The target is a DUF3077 domain-containing protein from Rhizobium, or possibly one domain of it, with the sequence: MNQLRLRVAIASRWRISPANCGDVFAAPNQRCQSMTDNTTADTDNEQQRLADLAEIGDVDLSQFVPGTFGCHEAMHTASLMLDMTDDHLLQHPAILADPEFYRLAGNVHEALFALYQAIGEKHLAD

The binder is a nanobody of 118 residues, which starts as: QVQLQESGGGLVQAGGSLRLSCAASGYTGSFRYAGWYRQAPGKEREFVAAINSSGSTDYADSVKGRFTISRDNAKNTVYLQMNSLKPEDTAVYYCAALRFSGRWSVYWGQGTQVTVSS

Modelled complex:
Amino acid sequence: MNQLRLRVAIASRWRISPANCGDVFAAPNQRCQSMTDNTTADTDNEQQRLADLAEIGDVDLSQFVPGTFGCHEAMHTASLMLDMTDDHLLQHPAILADPEFYRLAGNVHEALFALYQAIGEKHLAD
Amino acid sequence: QVQLQESGGGLVQAGGSLRLSCAASGYTGSFRYAGWYRQAPGKEREFVAAINSSGSTDYADSVKGRFTISRDNAKNTVYLQMNSLKPEDTAVYYCAALRFSGRWSVYWGQGTQVTVSS
Repeated sequence: MNQLRLRVAIASRWRISPANCGDVFAAPNQRCQSMTDNTTADTDNEQQRLADLAEIGDVDLSQFVPGTFGCHEAMHTASLMLDMTDDHLLQHPAILADPEFYRLAGNVHEALFALYQAIGEKHLAD
Repeated sequence: QVQLQESGGGLVQAGGSLRLSCAASGYTGSFRYAGWYRQAPGKEREFVAAINSSGSTDYADSVKGRFTISRDNAKNTVYLQMNSLKPEDTAVYYCAALRFSGRWSVYWGQGTQVTVSS
């Protein structure tokens, strides 16, 4: 069993495992987040990312790469968003009562979990 | 020019307590995120504790239950209460703060020595 034991640098109920996304999918072009896999959408997303990066101005990005204090804050924030989504959306009677709302809220939680895992895998490596 | 200054370090016997302070100068806003790292001789700098603007905290496993991070936004100061100190806690302790005010900035203090004798 290849189970990477993650250092728990954050008091979070969400654990980090490097094997979750990469080992599970065998289907072509499918992503862990179950997002729409569209090459045009991926290109547009990358272009928007670069535009957003240009907008933040003079930032010392070396203080935000995995393993740094800046990245630790991002990981901590992601764990809090997972807690909020689980406790306040997925358990909300309005969401539970409507199959479409529940499905969409579940997709949000899945995407946040994938983001948290992706950050943690790089940030806690080594 | 923003500077972080740690204080409250020193020599203490095992089982004792110290309270570290980290005060910002040259800046009047509050930090988005603040924390403490430490570095023992011959070891890499390691995470100790952090606190965000809403008071949510995080701790390294080795200090959980013994150390408490807190902040006073009016004084723009971050504290680390260290109880039940062990010789393994001996290190230089560094304060870090992350600010967002139109730009992302990270600041580090100069460090304060904590020495725990048996």

Residues are numbered sequentially along each chain, without an antibody numbering scheme. All structures and binding effects described here are computational predictions, and none is a laboratory measurement.

The site is mostly helical. It includes the target's Q63, F64, F69, H72, E73, H76 and L80, with V59 in an adjoining loop. In the starting model, the binder's CDR1 forms a salt bridge from R32 to E73, while its Y33 lies against F69, H72, E73 and H76 and hydrogen-bonds to the last of these. In CDR2, the binder's S56 and D58 hydrogen-bond to the target's H76 and H72, respectively. Framework residues Y37 and F47 rest on the target's F69 and H72, and the CDR3 residues A96, L98, W104 and V106 cover a largely nonpolar patch comprising V59, F64 and F69. Each step swaps one or two binder residues and is compared with the baseline, the best design up to that point.

The first step is N52T/S56N, and predicted binding by this variant trails the baseline by a wide margin. Both positions lie in CDR2, where N52 only grazes the target's L80 and S56 supplies the hydrogen bond to H76. The variant cannot be placed on the target with confidence, so its new contacts are unknown. Disturbing the serine's bond is a plausible cause, but the effects of the two swaps cannot be separated.

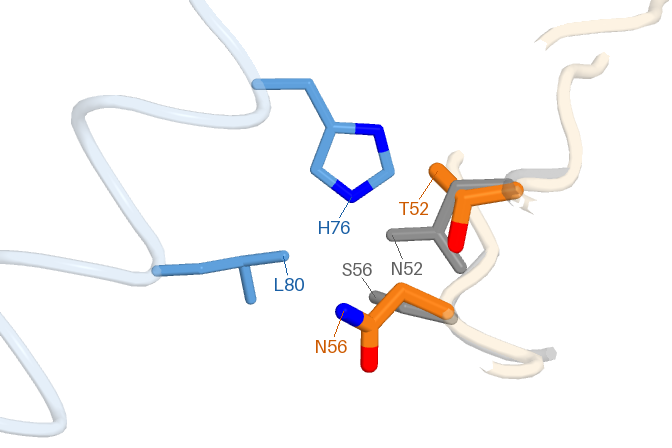
N52T/S56N is laid onto the earlier design's pose near the target's H76 and L80, with old side chains in gray, new ones in orange and target residues in blue. Only one of the repeated predictions is pictured each time, with dashes for its possible hydrogen bonds; the text goes by what most predictions agree on, which may be fewer bonds.

With S56Y alone, the complex is predicted to bind less tightly than the baseline. Again, no reliable pose emerges. Tyrosine retains a hydroxyl but carries it at the end of a large ring, probably too far out to meet the target's H76 as serine does.

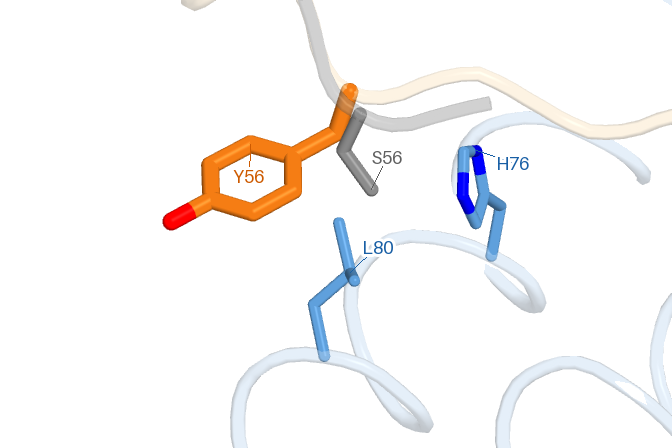
S56Y is shown beside the target's H76 and L80.

G102P may render the binder more potent at binding the target, according to the prediction. Neither glycine nor proline makes a steady target contact at this CDR3 position, but the backbone of the binder's V106 gains a hydrogen bond to the target's Q63. Proline restricts backbone motion, so it may hold the loop in a shape that suits the site. G102P enters the baseline.

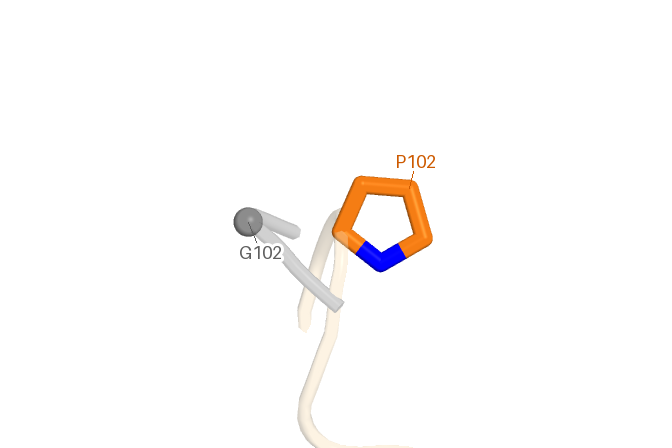
G102P is shown in close-up, with no target residue near enough to be drawn.

Benchmarked against this baseline, the N52H variant ranks higher for predicted binding. Where asparagine merely brushes the target's L80, histidine settles against it. The flat imidazole ring presumably gives the leucine a broader surface to rest on while remaining polar enough for the edge of an interface. N52H is carried forward.

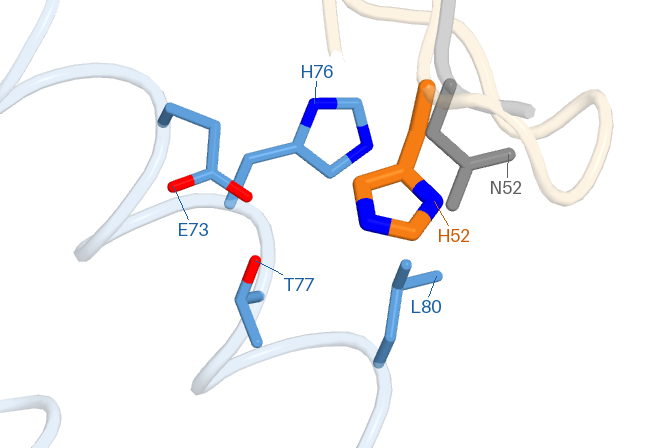
N52H is shown with the target's E73, H76, T77 and L80.

With S56H/V106T in place, the binder appears in the model to underperform the baseline badly. At this stage the binder's S56 both bonds to the target's H76 and lies against L80, and histidine keeps only the L80 contact. In CDR3, threonine preserves the backbone bond and packing that V106 has with the target's Q63 and adds a further hydrogen bond to it, but exchanges contact with F64 for F69. The added bond evidently does not compensate for what is lost, although either swap could be responsible.

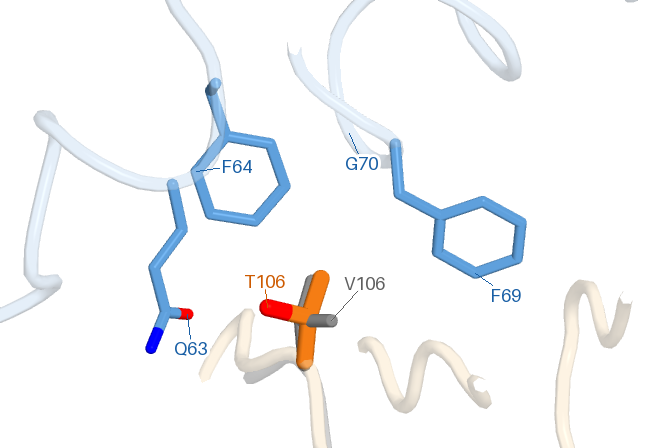
V106T is shown among the target's Q63, F64, F69 and G70.

With R32Y/R99E, the modelled complex seems more tightly bound. In CDR1, tyrosine replaces the salt bridge to the target's E73 with a hydrogen bond and still lies against that residue. Position 99, in CDR3, has no steady contact before or after. Elsewhere, the framework residue W108 gains a hydrogen bond to the target's Q63 and packing against F69, while the binder's Y33 leaves H72 and V106 loses its backbone bond to Q63. The salt bridge is thus dispensable in this setting. The gain might come from the tyrosine, the reduced positive charge or the shifted contacts, and neither swap can take sole credit. Both join the baseline.

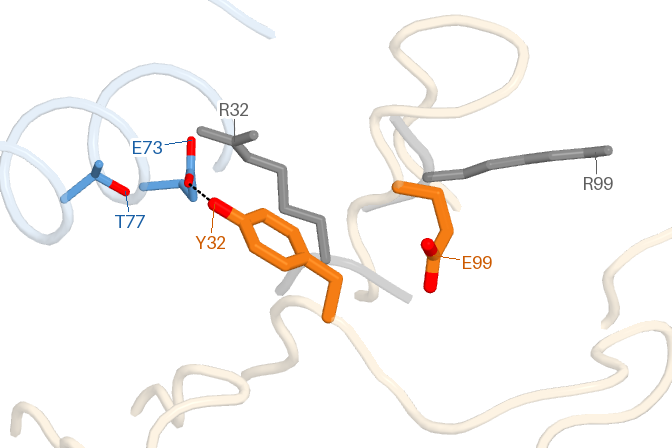
R32Y/R99E is shown with the target's E73 and T77.

Predicted binding by the Y33D/G55W variant falls far short of the baseline. The binder's Y33 spans the target's F69, E73 and H76 and hydrogen-bonds to H76, whereas G55 in CDR2 makes no steady contact. The variant has no dependable pose. Aspartate removes the aromatic surface and would put a negative charge near E73, which is a likely liability, but the bulky tryptophan may also contribute.

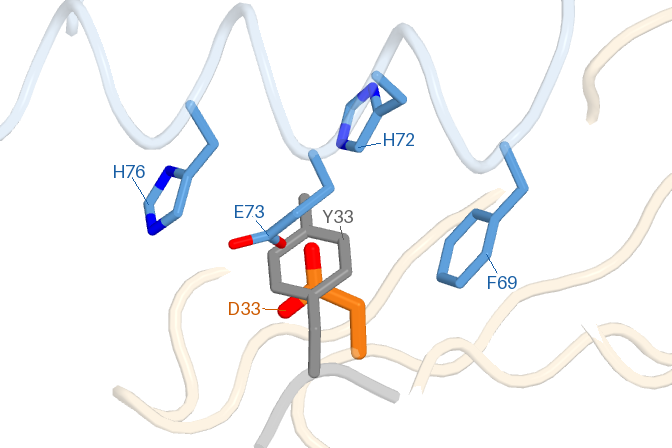
Y33D is shown with the target's F69, H72, E73 and H76.

The complex with the S56I variant is predicted to bind much less tightly than the baseline. Isoleucine keeps the contact with the target's L80 but cannot hydrogen-bond to H76. Because this swap stands alone, it suggests that nonpolar contact with L80 is no substitute for a small side chain with a well-placed hydroxyl.

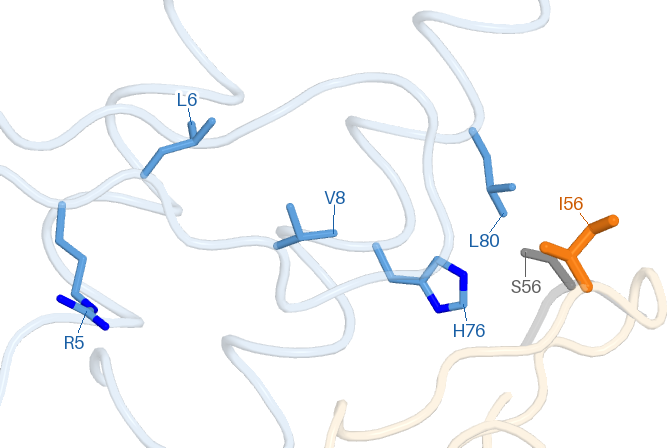
S56I is shown with the target's H76 and L80 and the nearby R5, L6 and V8.

G55V is expected to make the binder less potent than the baseline. Neither residue touches the target steadily, so the contacts do not explain the result. Glycine allows backbone angles that a branched residue disfavors, and CDR2 may need that freedom next to S56.

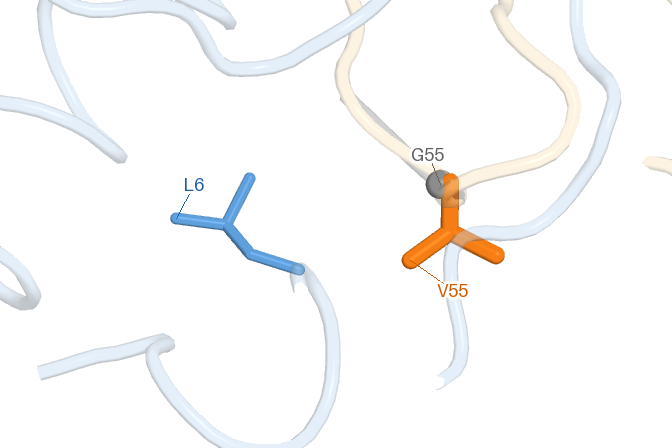
G55V is shown near the target's L6.

Set against the baseline, the S56L/V106L variant ranks far lower for predicted binding. Leucine at position 56 lies against the target's H76 and L80 but forfeits the hydrogen bond. Leucine at position 106 stays on the target's Q63 and moves from F64 to F69, and the binder's W108 loses its bond to Q63. The result agrees with the other replacements of S56. It does not establish a separate cost at position 106, because here, as with V106T, the serine changes too.

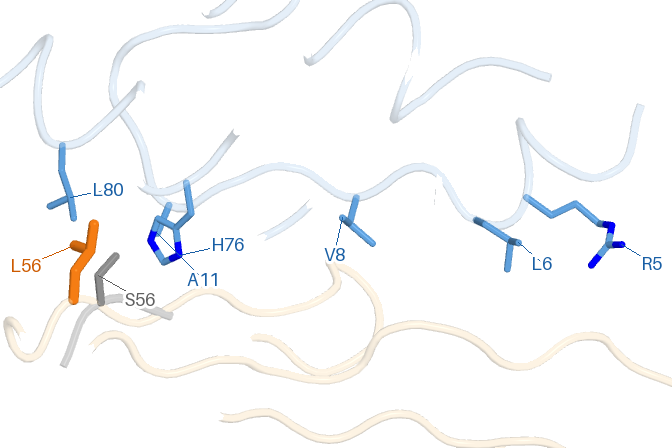
S56L is shown with the target's H76 and L80, together with R5, L6, V8 and A11.

With A34T/G35S in place, the binder is predicted to underperform the baseline. Both original CDR1 residues skim the target's F69. Threonine loses that light contact, while serine comes to rest against F69, as does the binder's V106. However, the framework residue Y37 loses a hydrogen bond that it makes to the F69 backbone in the baseline. One reading is that the extra bulk nudges F69 out of its preferred seat, though the pair leaves open which swap matters.

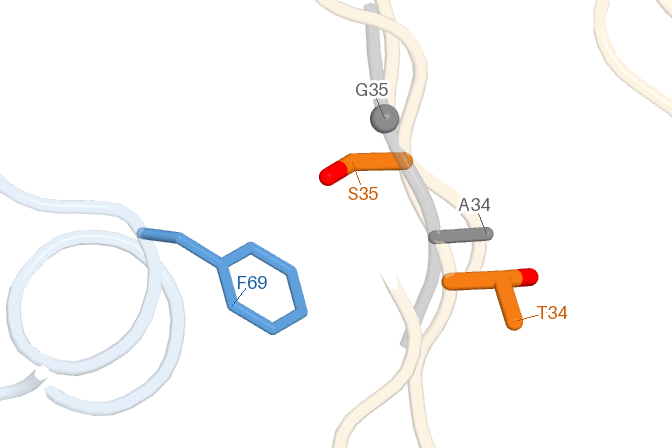
A34T/G35S is shown beside the target's F69.

With L98G, the modelled complex seems more loosely bound. The leucine in CDR3 reaches the target's F64, F69 and E73, while glycine retains only a glancing contact with F69. The binder's Y33 and V106 pick up contacts with H72 and F69, respectively, but Y32 loses its hydrogen bond to E73 and Y37 its bond to the F69 backbone. The leucine probably both fills the space between the phenylalanines and helps keep the surrounding polar contacts aligned.

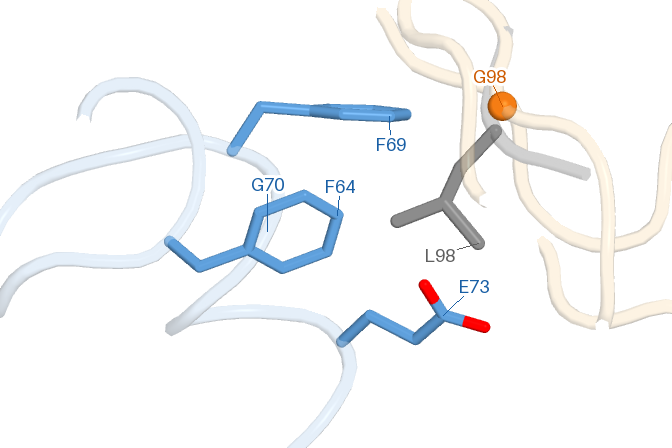
L98G is shown among the target's F64, F69, G70 and E73.

Computed binding by the H52Y variant lags far behind the baseline. This happens even though tyrosine touches more of the target than histidine does. Besides L80, it lies against E73, H76 and T77, and it hydrogen-bonds to E73 and to the backbone of E73 and T77. At the same time, the binder's Y32 loses both its bond and its packing with E73. The longer ring appears to compete with Y32 for the same part of the helix, so a residue's new contacts must be weighed against those it displaces.

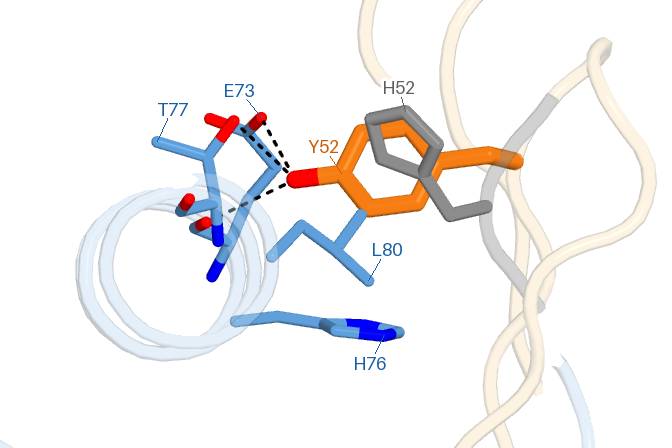
H52Y is shown with the target's E73, H76, T77 and L80.

The complex with the Y33R/S54D variant is predicted to bind far less tightly than the baseline. The swaps remove the ring that the binder's Y33 lays across F69, E73 and H76, and put a charge at CDR2 position 54, where serine only brushes the target's L80. No trustworthy pose results. Arginine could in principle pair with E73, yet designs with either charge at position 33 fare poorly. This points to a need for the tyrosine, although both cases include a second swap.

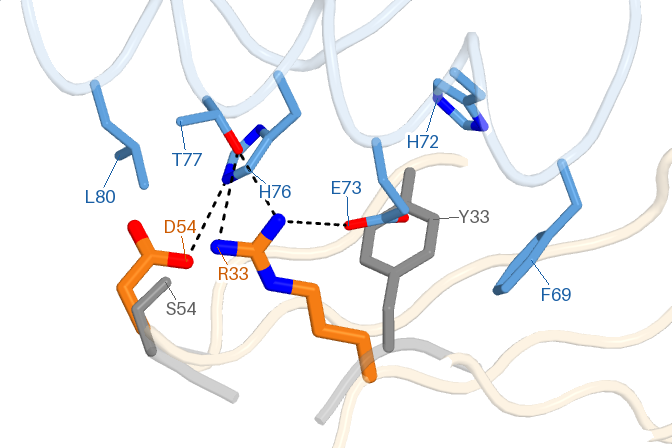
Y33R/S54D is shown with the target's F69, H72, E73, H76, T77 and L80.

A96E is expected to leave the binder much less potent than the baseline. The small alanine in CDR3 sits against the target's F69, and the variant cannot be positioned confidently. Glutamate would probably crowd this nonpolar contact and bury a charge beside the ring.

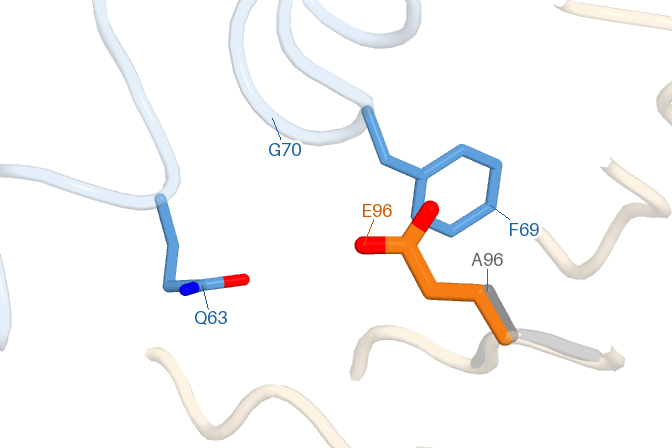
A96E is laid onto the earlier design's pose near the target's Q63, F69 and G70.

The best design overall therefore carries R32Y/N52H/R99E/G102P. Its predicted binding is far better than that of the start, and its interface is modelled with confidence. Its sequence is: QVQLQESGGGLVQAGGSLRLSCAASGYTGSFYYAGWYRQAPGKEREFVAAIHSSGSTDYADSVKGRFTISRDNAKNTVYLQMNSLKPEDTAVYYCAALEFSPRWSVYWGQGTQVTVSS

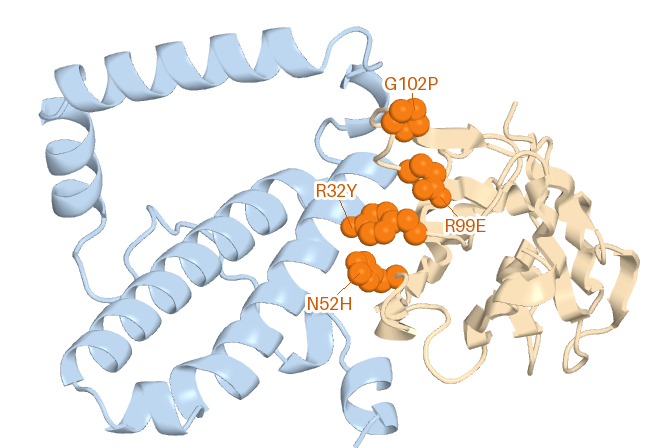
The whole final complex is shown with the target in pale blue, the binder in pale orange and the side chains that differ from the start as orange spheres.

Taken together, the predictions favor a binder that encloses the target's F69 and F64 with closely fitted, mostly nonpolar side chains. These are a small alanine at position 96, a leucine at 98, and Y33, Y37 and W108 around F69, with the binder's W104 and V106 on F64. Along the target's H72 to L80, the favored residues combine fit with hydrogen bonding: serine at 56 and tyrosine at 33 for H76, aspartate at 58 for H72, tyrosine at 32 for E73, and a histidine at 52 that reaches L80 without displacing Y32. Support is most direct for positions 52, 56, 96 and 98, while Y37, D58, W104 and W108 of the binder are never varied. Away from steady contact, the predictions prefer glycine at 55 and proline at 102, and E99 is supported only together with Y32. They disfavor larger replacements for S56, a charge at 96 and probably at 33, added bulk at the 34 and 35 pair, removal of the L98 side chain, and new contacts gained at the expense of established ones.